# Reading the interface between a minibinder and a Rho-binding antiterminator

The target was the Rho-binding antiterminator from a Gammaproteobacteria bacterium.

Target sequence: MTTDYHPIGCDQHSVLELLALRQVPVEVQAITDDGAPSTCSGRVSDLLTRGGAEYLVVRDAGGQTTSIRLDRLVTISRRDGDVLWRRESVV

Starting binder: NLRFLLIVRYIDKKTGNPMMITGLLTGIDPKTGKLKVKIRVIIPGKNEMAQEEVEVPSIEEAYKKILEIAEKNYPKYKPIEAELIIAEAEQ

Backbone model:
Amino acid sequence: MTTDYHPIGCDQHSVLELLALRQVPVEVQAITDDGAPSTCSGRVSDLLTRGGAEYLVVRDAGGQTTSIRLDRLVTISRRDGDVLWRRESVV
Amino acid sequence: NLRFLLIVRYIDKKTGNPMMITGLLTGIDPKTGKLKVKIRVIIPGKNEMAQEEVEVPSIEEAYKKILEIAEKNYPKYKPIEAELIIAEAEQ
């Protein structure tokens, strides 16, 4: 039995890369710095590495972007509720 | 408007630890026709992340660049799998 402090493995990361490749329209459920739930909507436009952290970039219809740190992502779903990505639990 | 994602998976054969290097097409320089490719290195067990954007003349050169980065900076990791995904942005 192992414990991993890092939120994203290679397989999970590759799913995010595919979302960026196709610019999939999504609803993103995440956690703020304070631990509160947050949501945003848009198309996955990029993955960004900055300052030793990695971010999911989501662009809305108006062209505004939101960057969400990968270790704060909880779920990513389509607007109809279909879950496309979920943070993995460790055993 | 087709885009591509390269995924190259690596393993450190001594430890079994994985690494992944991805290359995502982000643009094409209209004057030169060169591909702008964002290369990302993911080593989840070490929490290492690196990112580099390169301009290459072809997908084959993007793949060679990924292999070059791995050999130069991560010589313990040996490639085990490569995948090319070509897709359009979702409507």

All structures and binding effects described here were computed, not measured.

## Across the binder's strands

The first candidate paired I42T with A87Y, and with both in the sequence, predicted affinity fell sharply. Binder I42 had rested against target H13, and binder A87 against target L21 and R22. The variant could not be placed with confidence. Tyrosine may have been too bulky for the alanine's space, though the more polar threonine could also have mattered. The starting design remained the incumbent, the best so far and the base for the next swap.

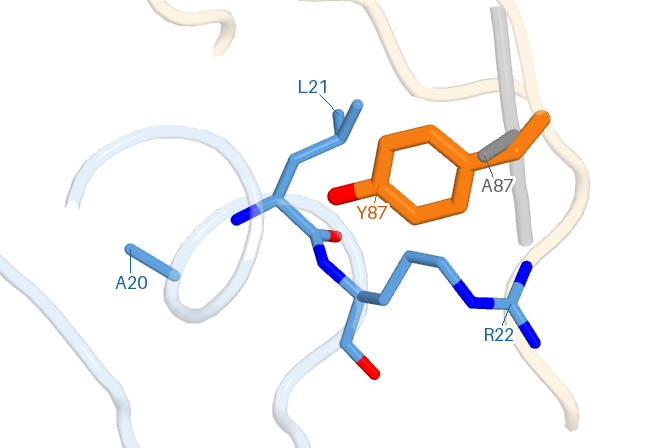
A87Y laid onto the earlier pose near target A20, L21 and R22, with the old side chain gray, the new one orange and target residues blue. In every panel, a dashed line is a polar contact in that particular model; a bond that most other predictions lack is treated as absent in the text.

M20Q with A89E weakened predicted binding. The binder's methionine had lain against target C10, H13 and S14, and its alanine against target Q23. No reliable pose emerged. Glutamine may have suited that helical surface less well than a greasy methionine, but its effect could not be separated from the added charge.

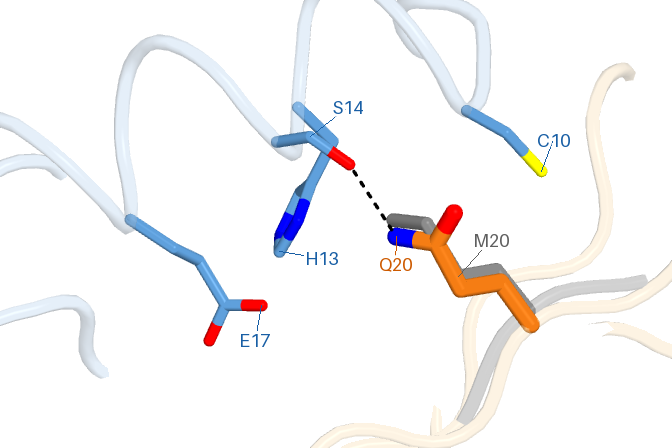
M20Q beside target C10, H13, S14 and E17.

In the R40E variant, the modelled interaction was weakened. R40, on the binder's third strand, had formed salt bridges with target E17 and E54 and hydrogen bonds to target T49 and the L47 backbone. The new arrangement was uncertain, but a glutamate near those acids would probably be repelled.

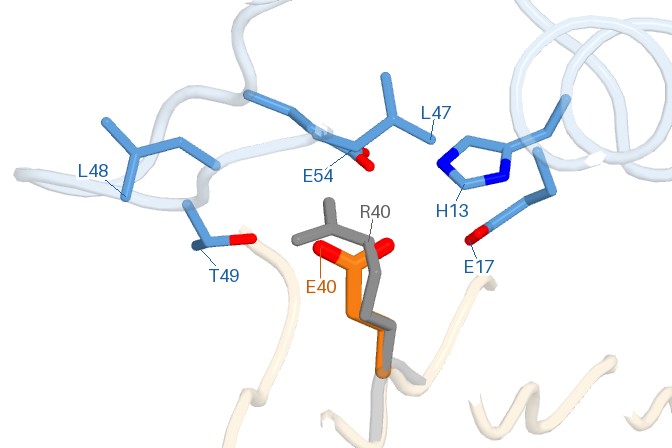
R40E overlaid on the earlier pose, near target E17, L47, T49 and E54.

R40Q was flagged for a large drop in predicted affinity, again without a dependable pose. Since neutral glutamine also lost, repulsion could not be the whole explanation. The site seemed to need arginine's positive charge, reach or hydrogen bonding.

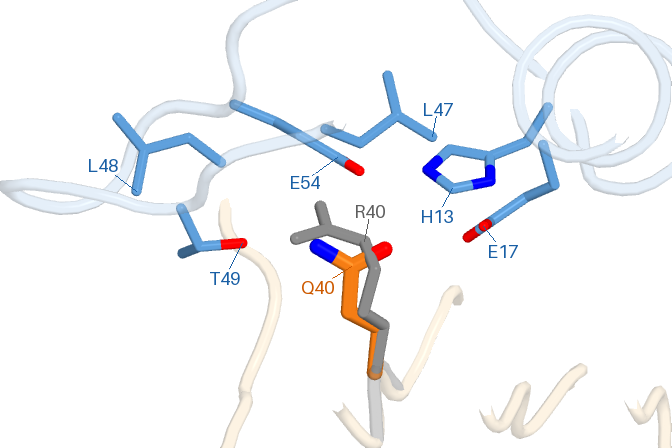
R40Q overlaid on the earlier pose, near target E17, L47, T49 and E54.

My read on L24E with N47Y, going by the prediction: probably a large loss in affinity. Binder L24 had nestled against target L21, while binder N47 had no consistent partner. Putting a charge against leucine was a plausible cost, although the unresolved pose left the tyrosine's role open.

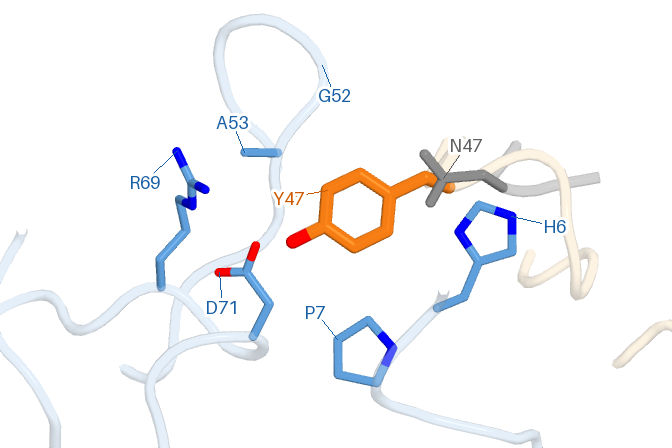
N47Y superimposed on the earlier pose, near target H6, P7, G52 and A53.

Once it carried R3L and R40G, the binder was expected to hold the target far more loosely. Binder R3 had hydrogen-bonded to the backbone of target A20 and L21, which a leucine side chain cannot do, and glycine removed the side chain that had reached target E17 and E54. Either loss might explain why no convincing complex appeared.

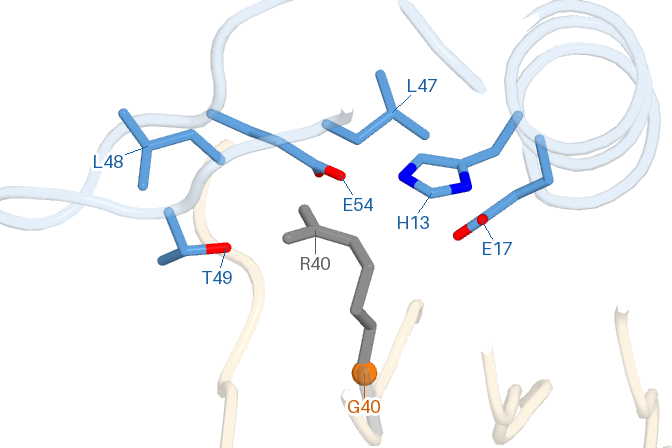
R40G placed on the earlier pose, near target E17, L47, T49 and E54.

## The first strand and the tail

With R9M in the sequence, computed affinity was much lower. Binder R9 had formed a salt bridge with target D11, and the variant had no trustworthy pose. Methionine keeps much of arginine's length, so the missing charged tip was the likely cause.

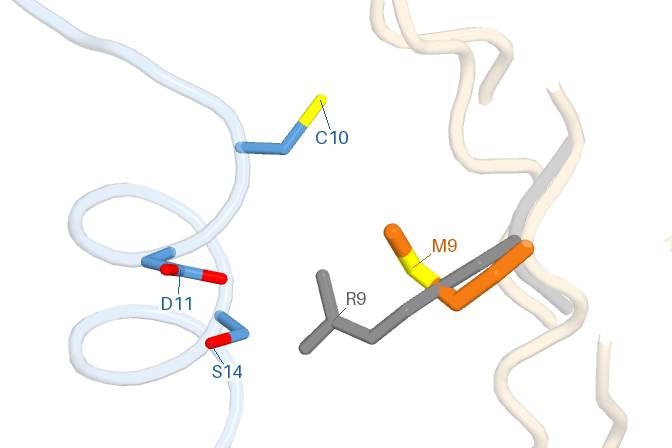
R9M laid onto the earlier pose beside target C10, D11 and S14.

N47T with E90W reduced predicted binding. Binder T47 only grazed target Y5, G52 and A53. In the binder's tail, W90 kept the backbone hydrogen bonds to target R22 and R43, but gave up glutamate's salt bridges to target R22 and R78. Binder M49 also lost contact with target E54. Aromatic packing may have been a poor substitute for charge pairing, though neither swap was tested alone.

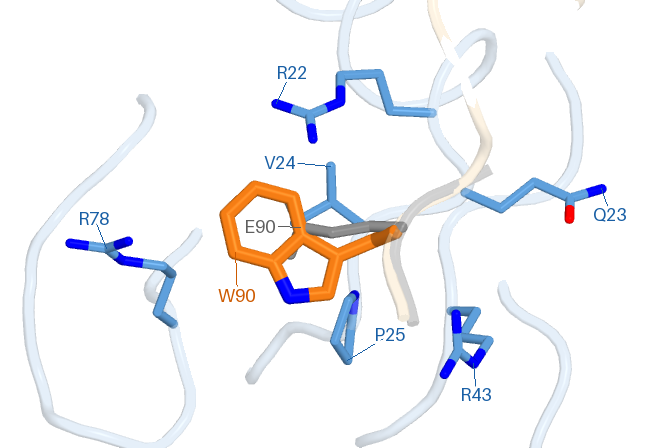
E90W among target R22, V24, P25, R43 and R78.

In the variant combining R3E and A87G, the modelled interaction was greatly weakened, and its geometry was unclear. Glutamate could not donate arginine's hydrogen bonds to the target backbone, and glycine lacked the methyl group that had met target L21 and R22. Glycine can also loosen a strand, so both swaps were suspects.

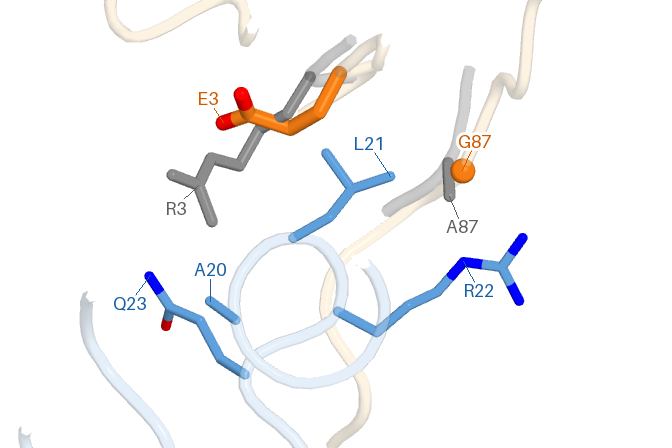
R3E and A87G near target A20, L21, R22 and Q23.

## Along the first and second strands

L25M was flagged for a large rise in predicted affinity and became the incumbent. Neither leucine nor methionine at this second-strand position kept up contact with the target, so the contacts did not explain the gain. A change in the binder's own packing was one possibility.

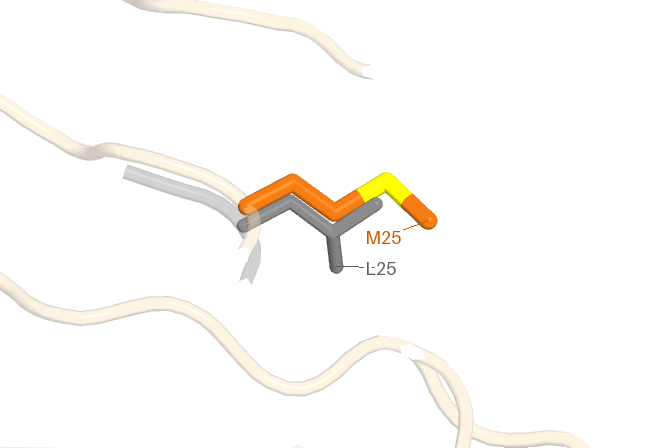
L25M, with no target residue close enough to be drawn.

My read on F4I, added to the L25M incumbent: probably a large loss in modelled affinity. Both side chains only brushed target L21. Elsewhere, binder R3 gained contact with target Q23, and binder Q51 stopped packing against target T49. These shifts hardly accounted for the loss, which may have arisen within the binder's fold.

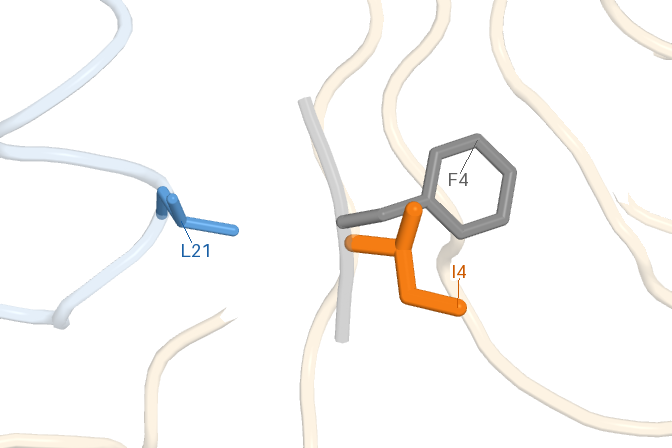
F4I near target L21.

Once T22N was introduced, the binder was predicted to bind much more loosely. Asparagine still touched target E17 but lost threonine's hydrogen bond to it. Binder L5 also slipped off target L21, and binder P44 off target G9. Threonine probably offered both a well-placed hydroxyl and a branched shape suited to a strand.

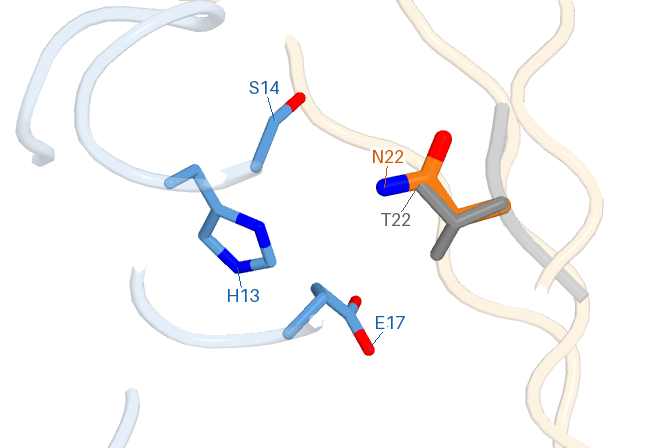
T22N beside target H13, S14 and E17.

## The fourth strand and the target's helix

With M49R and Q51S in the fourth strand, predicted affinity was about the same, and neither swap was kept. Binder M49 had packed against target Y5, G52, A53 and E54, whereas arginine made just a salt bridge to that glutamate. The short serine lost glutamine's hydrogen bond to the backbone of target T49. A gain and a loss may have cancelled.

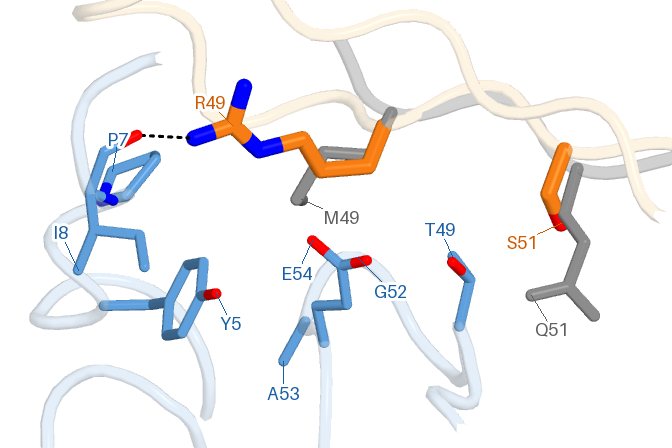
M49R and Q51S near target Y5, T49, G52, A53 and E54.

M20Y with A89V greatly weakened computed binding. Valine still met target Q23, but tyrosine retained only target C10 from methionine's patch, losing H13 and S14. The salt bridge from binder R9 to target D11 vanished, as did the contact between binder I85 and target L21. A rigid ring may have followed the helix less well than a flexible chain, though valine could have contributed.

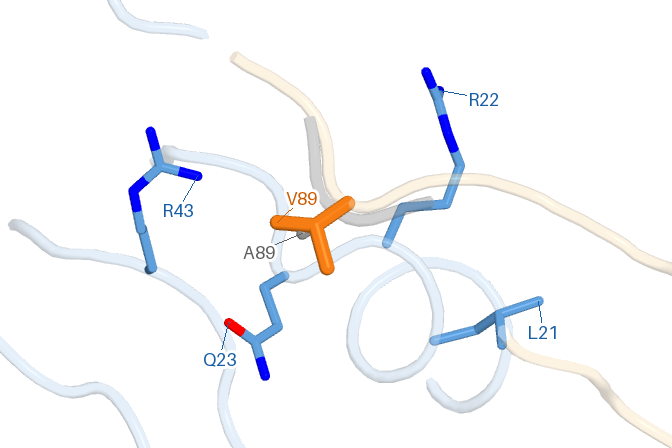
A89V near target L21, R22, Q23 and R43.

In the R9T variant, the predicted interaction was weakened. Threonine made no lasting contact with the target, leaving target D11 without its arginine partner. Like R9M, this pointed to the value of a long, positively charged side chain here.

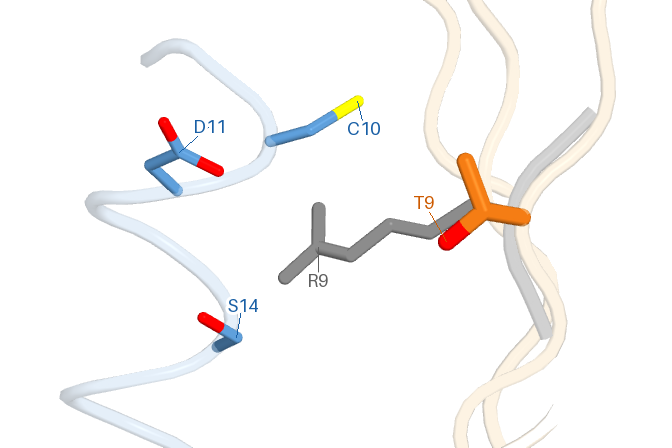
R9T beside target C10, D11 and S14.

## The third strand and its neighbors

K38R registered as essentially flat in predicted affinity and was not carried forward. Arginine preserved lysine's salt bridge to target D46 and added packing against target L48. Meanwhile, binder R40 traded its hydrogen bond to the target's L47 backbone for one to target H13. Either positive side chain seemed adequate.

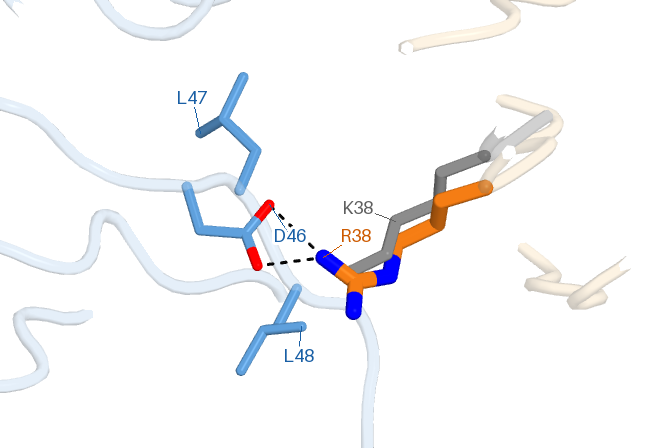
K38R beside target D46, L47 and L48.

My read on G45A with M49R: probably a gain in affinity, according to the prediction. The pair joined L25M in the incumbent. This time binder R49 packed against target Y5, T49, G52, A53 and E54, with a hydrogen bond to the G52 backbone and a salt bridge to E54. Arginine thus seemed to do methionine's packing job while adding polar contacts. Binder position 45 had no steady partner before or after, but alanine may have stiffened its loop. Binder Q51 was also intact, unlike in the earlier M49R candidate, so no single swap could take the credit.

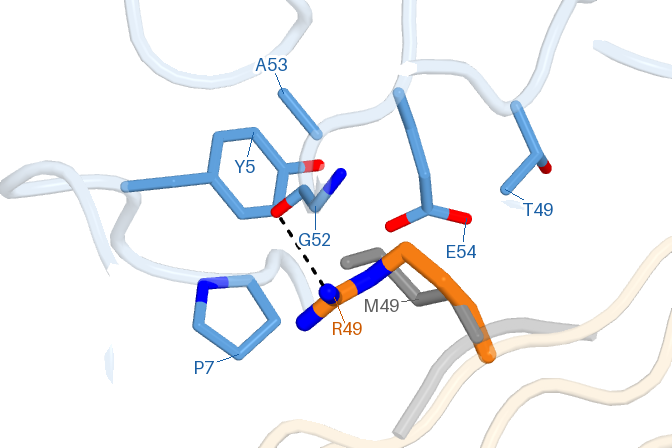
M49R among target Y5, P7, T49, G52, A53 and E54.

Once L24I was added, the binder was expected to bind about as before, and the incumbent stayed. Isoleucine covered target L21 as leucine had, while polar contacts around binder K38 and R40 rearranged. The position appeared to accept either hydrophobic shape.

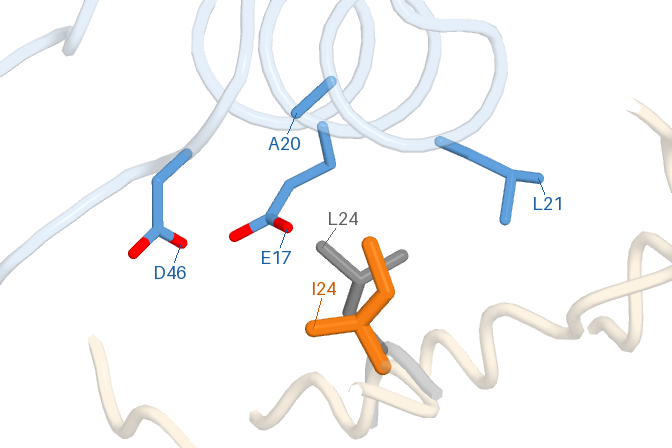
L24I near target E17, A20, L21 and D46.

## The whole interface

The best design carried L25M, G45A and M49R. It was predicted to bind far better than the start, with a confidently modelled interface.

Final binder: NLRFLLIVRYIDKKTGNPMMITGLMTGIDPKTGKLKVKIRVIIPAKNERAQEEVEVPSIEEAYKKILEIAEKNYPKYKPIEAELIIAEAEQ

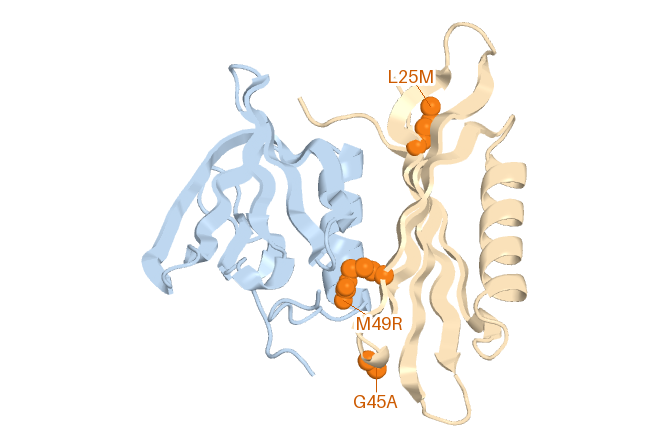
The final complex, with the target pale blue, the binder pale orange and the side chains changed by L25M, G45A and M49R as orange spheres.

The predictions favored a binder that laid nonpolar side chains along the target's helix. Binder L5, L24, I85 and a small A87 gathered around target L21, while a flexible M20 covered target C10, H13 and S14, with binder I42 alongside.

Around that patch, they favored complementary charges: binder R9 for target D11, R40 for target E17 and D46, lysine or arginine at 38 for target D46, and E90 for target R78. Binder R49, accompanied by A45 and Q51, paired with target E54. Hydrogen bonds from binder T22 to target E17, and from binder R3 and Q51 to the target backbone, completed the pattern.

The predictions argued against removing the charge from binder R9 or R40, or exchanging T22 for asparagine. Paired swaps also cast doubt on an acid at binder position 24 and on replacing R3, M20, A87 or E90. Finally, they strongly favored phenylalanine over isoleucine at binder position 4 and methionine over leucine at 25, even though those side chains had little or no contact with the target.